Q: What is the starting design, and how does it sit on its target?

A: The target is the omega subunit of bacterial DNA-directed RNA polymerase: MNVELIEKARVRVPSIPVLVNLVSKRVRQLNMGERPFVKPLSADEDKSDIALREIADGLLIAEVDFGAIARAEAAHSRWSE

The binder is an antibody Fv, with each chain numbered sequentially: VH: QVQLVQSGAEVKKPGSSVKVSCKASGGTLSTPLFSWVRQAPGQGLEWMGWITTFTGNTNYAQKFQGRVIITADESSNTAYMELNSLKSEDTAVYYCAKPPRERRGGILTVSEGGLTIWGQGTMVTVSS VL: DIVLTQTPLSLPVSLGDQASISCRSSQSLLYSNGNTYLHWYLQKPGQSPKLLIYKVSNRESGVPDRFSGSGSGTDFTLKISRVEAEDLGVYFCSQNLETPDYTFGAGTKLELK

Folding the sequences together gives this model.
Amino acid sequence: MNVELIEKARVRVPSIPVLVNLVSKRVRQLNMGERPFVKPLSADEDKSDIALREIADGLLIAEVDFGAIARAEAAHSRWSE
Amino acid sequence: QVQLVQSGAEVKKPGSSVKVSCKASGGTLSTPLFSWVRQAPGQGLEWMGWITTFTGNTNYAQKFQGRVIITADESSNTAYMELNSLKSEDTAVYYCAKPPRERRGGILTVSEGGLTIWGQGTMVTVSS
Amino acid sequence: DIVLTQTPLSLPVSLGDQASISCRSSQSLLYSNGNTYLHWYLQKPGQSPKLLIYKVSNRESGVPDRFSGSGSGTDFTLKISRVEAEDLGVYFCSQNLETPDYTFGAGTKLELK
């Protein structure tokens, strides 16, 4: 995994165990053919680097953070999606 | 259901700037890929760029690179689009729009389908 | 850059007619996962755009089954089996194959004769 990308992703997900688990889950999805949310830098770009760039851009949120997201949404009135 | 409410119509002179606001109500603004799209009178839709609201990361269409600034203020639940060096061809309705969020395999992200929640549009008229 | 070309640009109809709108992409919208990232929006007069069809043929929730999408690769069609007054407006095809970039066709205006 790219060290510079790890540091960028840690701004969003400071816990290394949570970050590693999120990257692992996303890499499995990408290997199964899910489309990345960022444009790969090359056809052969490491999927863990793709996942780290997605996390750094805030495109992926770990399940452990779902409660925090729900509380933030409630603070901005009722929501539905 | 979340609603996106935009600021009012603006009349601007060439060379000036405009800043359009888009406030979420009934839900949160917070999302990746929060987008701005414009439509000149009688013409099609033109994507301008997006912001991931809680990181500030942006991506702009090449046509607008260097002239557009997209920002978001999480505390006020509001996104902004600023367009500089206005020209008469920038006369258009400007829309904010967002994709739905989607849960997959322990990950929360955005749907791949498209932009489902749109603001009402803001008319910006550029005339001398 | 991916360019979407819609035909016709204007489609006059009578209520109850069938309507067919074409969208052609400058390159394939098929991704290696088997999905094709072509979508259809309707913009009714005085309203914001509304998503109708995503990924070629999937109707968004609440969209009547008289709307159907088809096509593959570079050629796509939206069909309306029986046009109703609420269907009038401008139809746009859209692609987002290269995330996060979106592009739109120029639109097809469905209007009464």

All structures and outcomes here come from computational prediction, not measurement. The starting design has no reliable placement on the target. It is the current lead until a round improves on it, and only improvements are carried forward.

Q: Say we put asparagine in place of heavy-chain Thr55 and valine in place of heavy-chain Arg104, neither of which has known contacts. Gain, loss, or no real change?

A: A predicted loss. The binder still has no dependable position, so contacts cannot explain it.

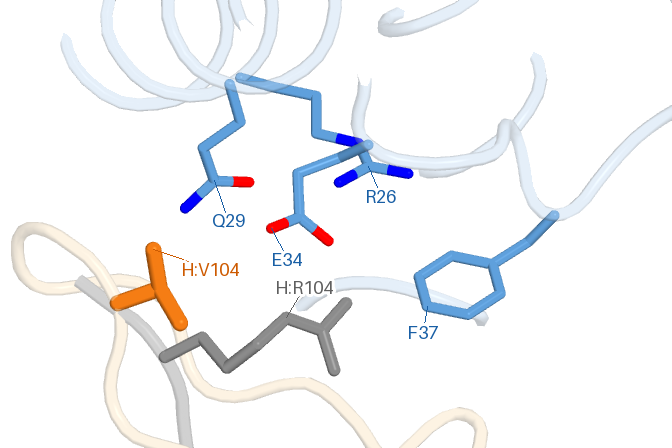
Valine in place of heavy-chain Arg104, with target Arg26, Gln29, Glu34 and Phe37; old side chains are gray, new ones orange and target residues blue. Dashes in these pictures mark polar contacts in a single prediction; the text follows the consensus of the predictions, so the two can differ.

Q: Do glycine in place of heavy-chain Arg101 and aspartate in place of light-chain Asn96, also without known contacts, weaken or strengthen the grip?

A: Neither: the predicted grip is essentially unchanged and the placement still uncertain. The starting design remains the current lead.

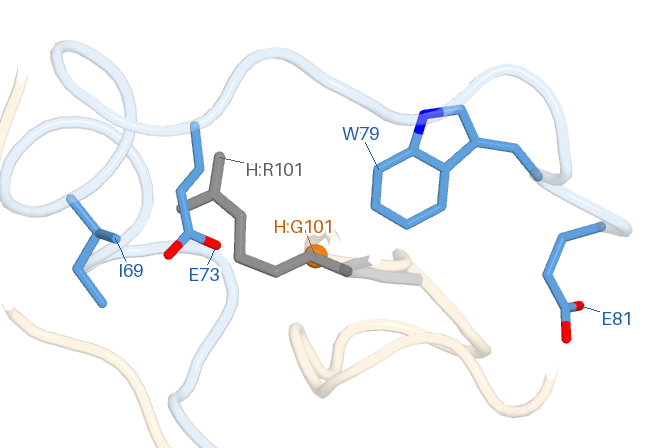
Glycine in place of heavy-chain Arg101, with target Ile69, Glu73, Trp79 and Glu81.

Q: Leucine in place of both heavy-chain Arg101 and light-chain Tyr37, again with no contacts to go on: good idea or bad?

A: Bad; predicted binding drops. Without a trustworthy structure, the cause is unclear.

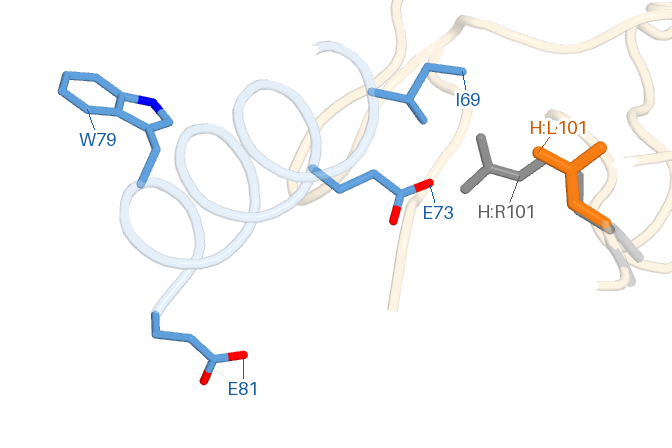
Leucine in place of heavy-chain Arg101, with target Ile69, Glu73, Trp79 and Glu81.

Q: Rate tyrosine in place of heavy-chain Thr109 and phenylalanine in place of light-chain Pro100 for affinity. These sit in CDR-H3 and CDR-L3, with no established partners.

A: Positive, the prediction says, and this becomes the current lead. A credible interface appears: Tyr109 hydrogen-bonds to target Gln29 and lies against target Phe37 and Leu60, while the new Phe100 also meets Phe37. The rings probably anchor the binder on a hydrophobic patch, though their shares cannot be separated.

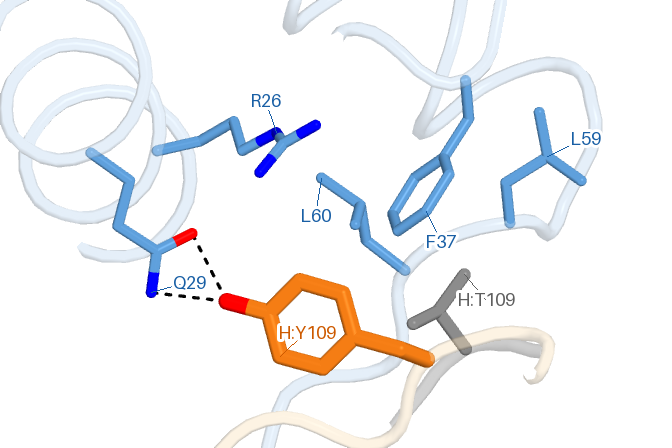
Tyrosine in place of heavy-chain Thr109, with target Gln29, Phe37 and Leu60.

Q: Heavy-chain Arg101 now sits near target Arg12, hydrogen-bonds to Gly58's backbone and touches Ile61. Heavy-chain Leu108 pairs backbones with target Ile61 and touches Phe66. Say we put tyrosine in place of Arg101 and lysine in place of Leu108. Gain or loss?

A: A large predicted gain, giving a new current lead. Tyr101 keeps the Gly58 and Ile61 contacts without facing Arg12 with a like charge. Lys108 keeps the backbone bond and rests along target Ile61 and Glu63, and heavy-chain Thr52 and Thr55 reach target Asp57. Better charge matching may contribute, although removing Arg101 did not help in the earlier pairs.

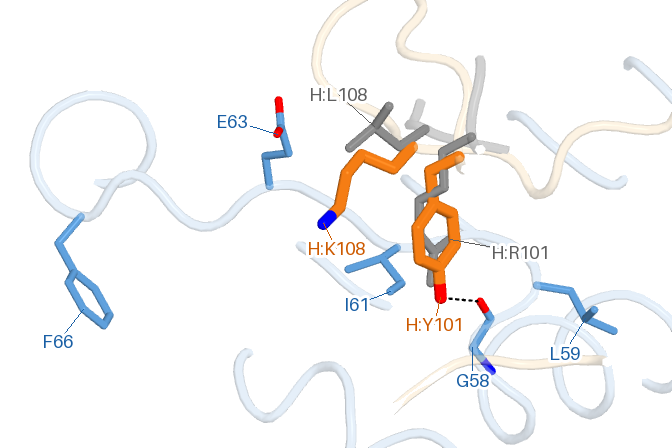
Tyrosine in place of heavy-chain Arg101 and lysine in place of heavy-chain Leu108, with target Gly58, Ile61, Glu63 and Phe66.

Q: Heavy-chain Phe54, in CDR-H2, covers target Arg12, Asp57 and Gly58, and light-chain Tyr37, in CDR-L1, leans on target Arg35. Do valine in place of Phe54 and asparagine in place of Tyr37 weaken or strengthen the grip?

A: They weaken it greatly in the prediction. Val54 misses Gly58, Asn37 only grazes Arg35, and contacts with target Leu59 and Phe37 vanish elsewhere. A new salt bridge from heavy-chain Glu74 to target Arg12 apparently cannot make up for two lost rings.

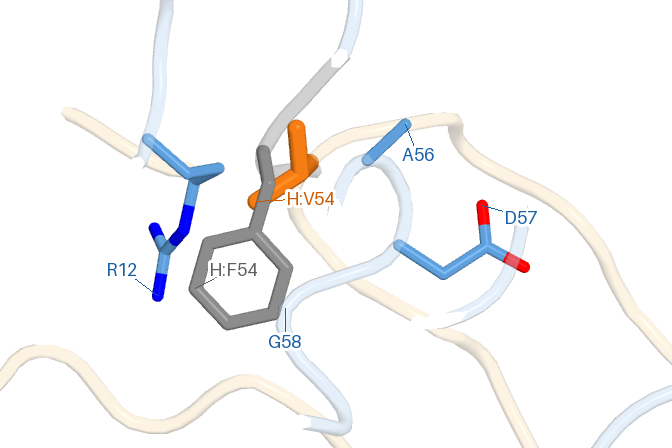
Valine in place of heavy-chain Phe54, with target Arg12, Asp57 and Gly58.

Q: Heavy-chain Gly106 pairs backbones with target Glu63. Isoleucine in place of Gly106, with glycine in place of that same light-chain Tyr37: good idea or bad?

A: Bad; predicted binding falls sharply and the placement becomes unreliable. A branched side chain may distort CDR-H3, or Arg35 may need the tyrosine's cover.

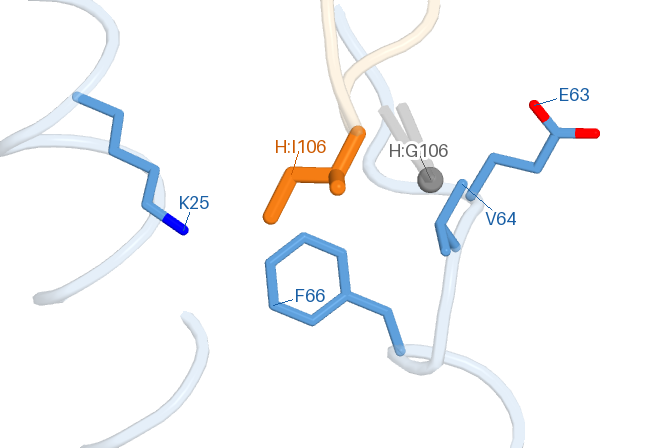
Isoleucine in place of heavy-chain Gly106, with target Lys25, Glu63, Val64 and Phe66.

Q: Rate arginine in place of light-chain Tyr31, which also rests against target Arg35.

A: Strongly negative, as modelled. Arg31 still touches Arg35 and adds a hydrogen bond to target Gly33's backbone, but heavy-chain Thr55 loses its bond to target Asp57. An aromatic ring probably suits an arginine neighbour better than another positive charge does.

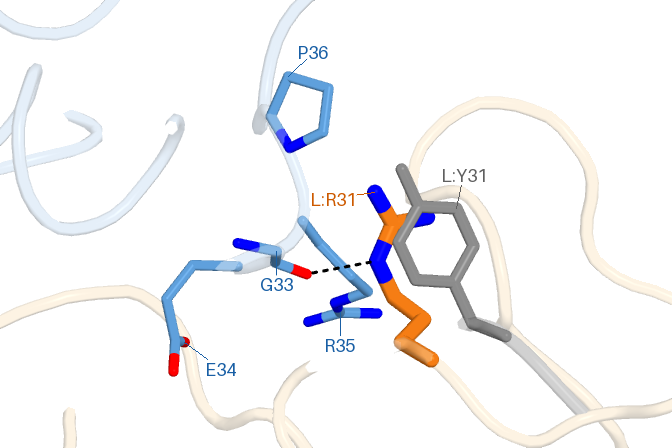
Arginine in place of light-chain Tyr31, with target Gly33, Glu34 and Arg35.

Q: Say we put threonine in place of heavy-chain Tyr101, which meets target Gly58 and Ile61, and aspartate in place of heavy-chain Gly106, the backbone partner of target Glu63. Gain or loss?

A: A large predicted loss, leaving no dependable placement. Threonine may be too short, or aspartate may repel Glu63 or strain the loop.

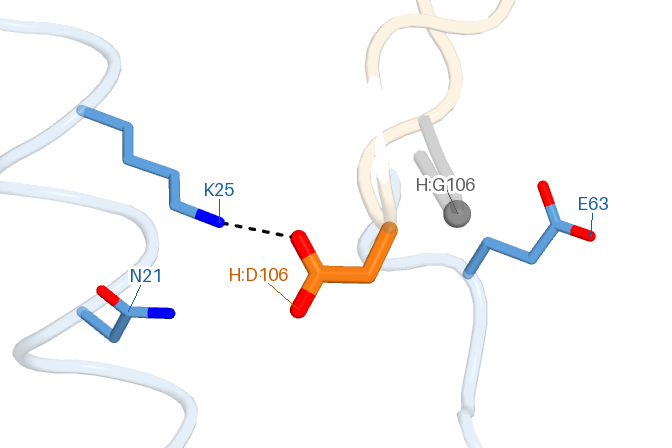
Aspartate in place of heavy-chain Gly106, with target Asn21, Lys25 and Glu63.

Q: Light-chain Phe100 lies against target Phe37. Does tyrosine in place of Phe100 weaken or strengthen the grip?

A: It weakens the predicted grip. Tyr100 only brushes Phe37, and light-chain Thr99 loses target Val38. The added hydroxyl seems to fit poorly in this nonpolar spot.

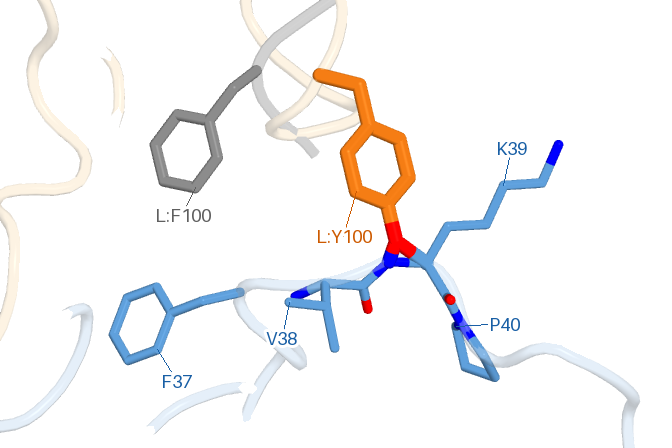
Tyrosine in place of light-chain Phe100, with target Phe37 and Val38.

Q: Heavy-chain Val110 touches target Phe37 and Leu59 and pairs backbones with Leu59. Light-chain Thr99 touches target Phe37 and Val38. Glycine in place of both: good idea or bad?

A: Bad; predicted binding drops steeply. Gly110 keeps only the backbone bond, and Gly99 just skims target Arg35. Stripping two side chains from around Phe37 likely outweighs gains elsewhere, including a salt bridge from heavy-chain Lys108 to target Glu63.

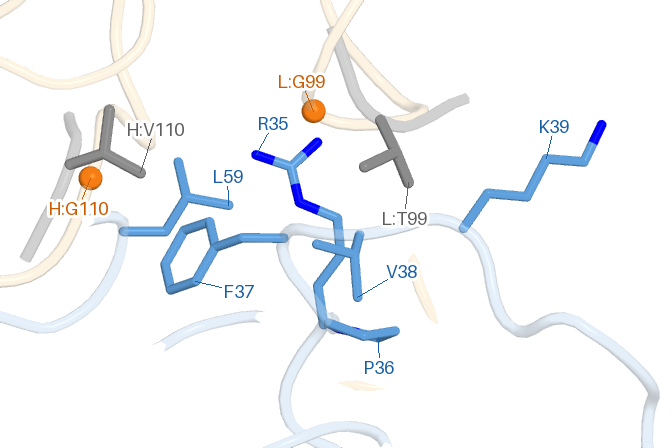
Glycine in place of light-chain Thr99 and heavy-chain Val110, with target Arg35, Phe37, Val38 and Leu59.

Q: Rate glycine in place of heavy-chain Lys108, which pairs backbones with target Ile61 and lies along Ile61 and Glu63.

A: Negative, by the prediction. The backbone bond survives, but the binder shifts: heavy-chain Thr52 and Thr55 leave target Asp57, and heavy-chain Val2 meets target Ala72 and His76. The lysine side chain probably helps hold the binder's orientation.

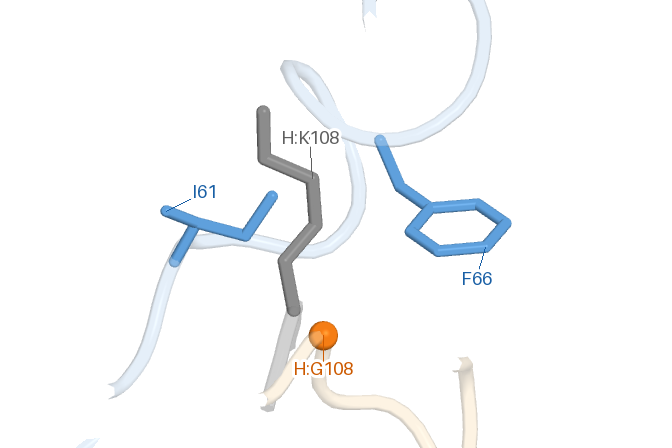
Glycine in place of heavy-chain Lys108, with target Ile61 and Phe66 and the old binder laid onto the new pose.

Q: Say we put threonine in place of heavy-chain Val110, against target Phe37 and Leu59, and phenylalanine in place of light-chain Leu97, whose backbone bonds to target Arg35. Gain or loss?

A: A large predicted loss. Phe97 keeps its backbone bond, while Thr110 adds a hydrogen bond to Leu59's backbone but loses Phe37. A polar group in that hydrophobic patch is a plausible cause, though Phe97 may share the blame.

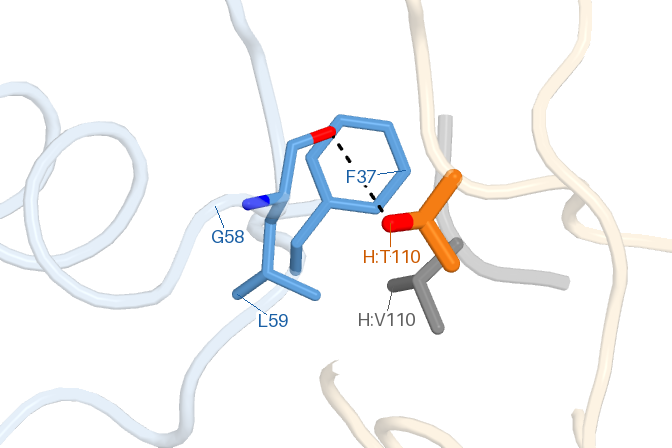
Threonine in place of heavy-chain Val110, with target Phe37, Gly58 and Leu59.

Q: Heavy-chain Thr52 rests on target Asp57. Does glutamate in place of Thr52 weaken or strengthen the grip?

A: It weakens it, as computed. Glu52 still touches Asp57 but brings two negative charges together, the likely cost.

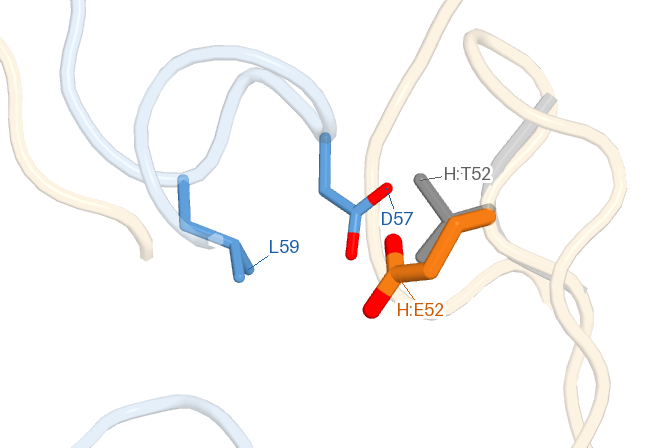
Glutamate in place of heavy-chain Thr52, with target Asp57 and Leu59 and the old binder laid onto the new pose.

Q: Glutamine in place of light-chain Tyr31, beside target Arg35: good idea or bad?

A: Bad; predicted binding drops, though less than with arginine. Gln31 still touches Arg35, while heavy-chain Thr55 sits less snugly against target Asp57. Since a neutral replacement also loses, the ring itself seems to matter.

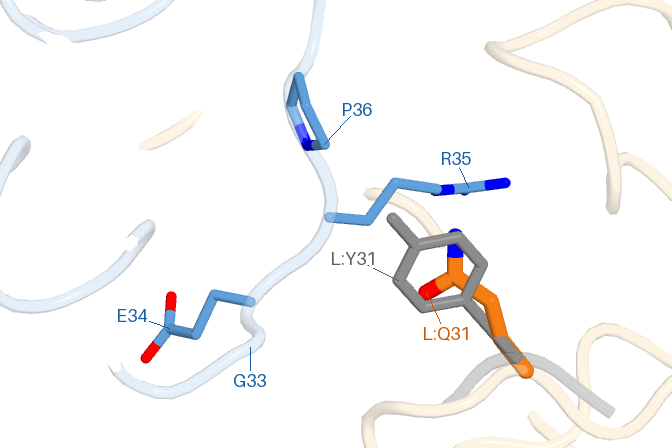
Glutamine in place of light-chain Tyr31, with target Gly33, Glu34 and Arg35.

Q: Heavy-chain Pro32, in CDR-H1, touches target Gly58 and Leu59, and heavy-chain Ile107 touches target Leu22 and Lys25. Rate alanine in place of Pro32 with valine in place of Ile107.

A: Positive in the prediction, so this is the current lead. Ala32 hardly reaches target Asp57, while Val107 settles against Leu22 and target Leu60. CDR-H2 gains hydrogen bonds to target Asp57 and Arg12. The smaller valine may seat the binder better, but this round alone cannot show that.

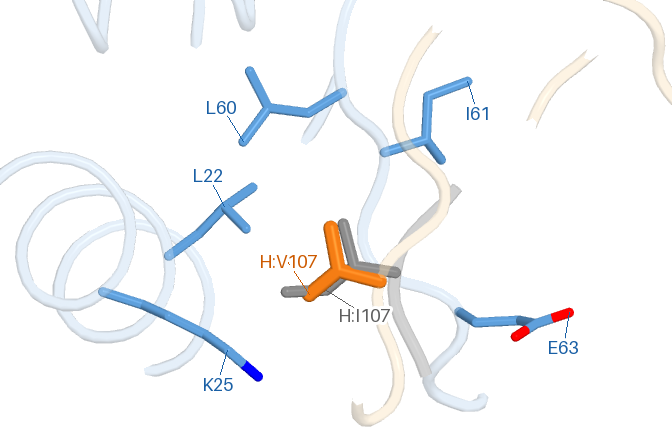
Valine in place of heavy-chain Ile107, with target Leu22, Lys25 and Leu60.

Q: Say we put proline back in place of heavy-chain Ala32, which only skims target Asp57. Gain or loss?

A: A predicted gain, and a new current lead. Pro32 rests on target Gly58, which probably helps, and heavy-chain Lys108 regains target Ile61, though light-chain Thr99 loses some contact. With proline restored, valine at heavy-chain 107 stands alone as the source of the earlier improvement.

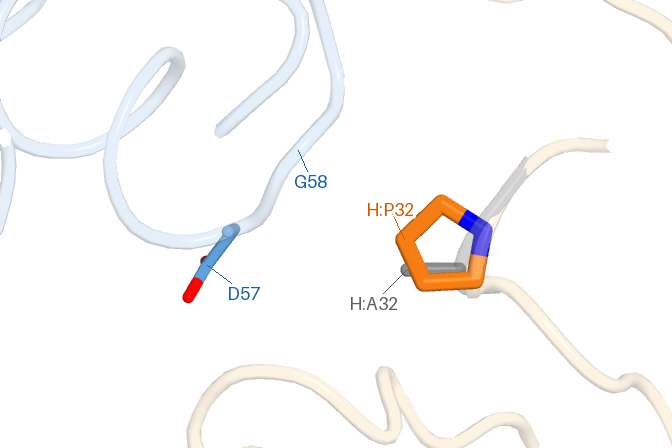
Proline in place of heavy-chain Ala32, with target Asp57 and Gly58.

Q: Which design is best overall?

A: That one, predicted to bind far better than the start and with a confidently modelled interface. It carries heavy-chain Tyr101, Val107, Lys108 and Tyr109, plus light-chain Phe100: VH: QVQLVQSGAEVKKPGSSVKVSCKASGGTLSTPLFSWVRQAPGQGLEWMGWITTFTGNTNYAQKFQGRVIITADESSNTAYMELNSLKSEDTAVYYCAKPPYERRGGVKYVSEGGLTIWGQGTMVTVSS VL: DIVLTQTPLSLPVSLGDQASISCRSSQSLLYSNGNTYLHWYLQKPGQSPKLLIYKVSNRESGVPDRFSGSGSGTDFTLKISRVEAEDLGVYFCSQNLETFDYTFGAGTKLELK

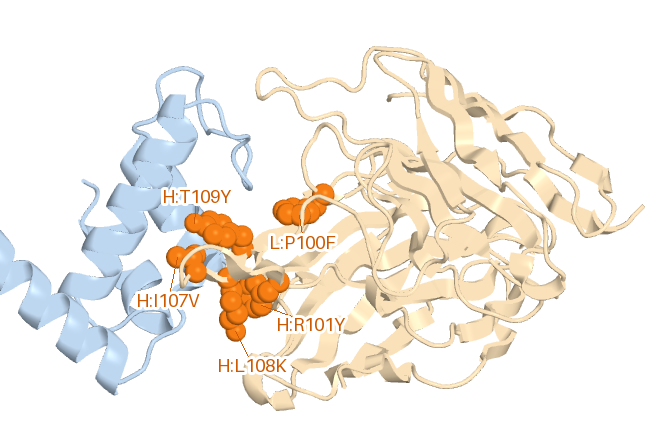
The whole final complex, with the target pale blue, the binder pale orange and side chains that differ from the start as orange spheres.

Q: What does this target want from a binder?

A: The predictions favor a CDR-H3 whose backbone pairs with target Leu59, Ile61 and Glu63, through heavy-chain Val110, Lys108 and Gly106. Beside it, they favor covering target Leu22, Phe37, Leu59 and Leu60 with compact valines at heavy-chain 107 and 110, tyrosine at heavy-chain 109 and phenylalanine at light-chain 100.

At the edges, they favor light-chain Tyr31 and Tyr37 against target Arg35, heavy-chain Pro32, Phe54 and Tyr101 around target Gly58, and small polar side chains such as heavy-chain Thr52 and Thr55 at target Asp57. Heavy-chain Arg103, Arg104, Glu112 and Glu74 form modelled salt bridges with target Glu63, Glu34, Arg35 and Arg12, respectively.

They disfavor like charges beside target Arg35 or Asp57, extra hydroxyls against target Phe37, and trimming away aromatic rings or the heavy-chain Lys108 side chain. Heavy-chain Gly106, Phe54 and Val110 and light-chain Tyr37 look best kept, though that evidence comes only from paired replacements.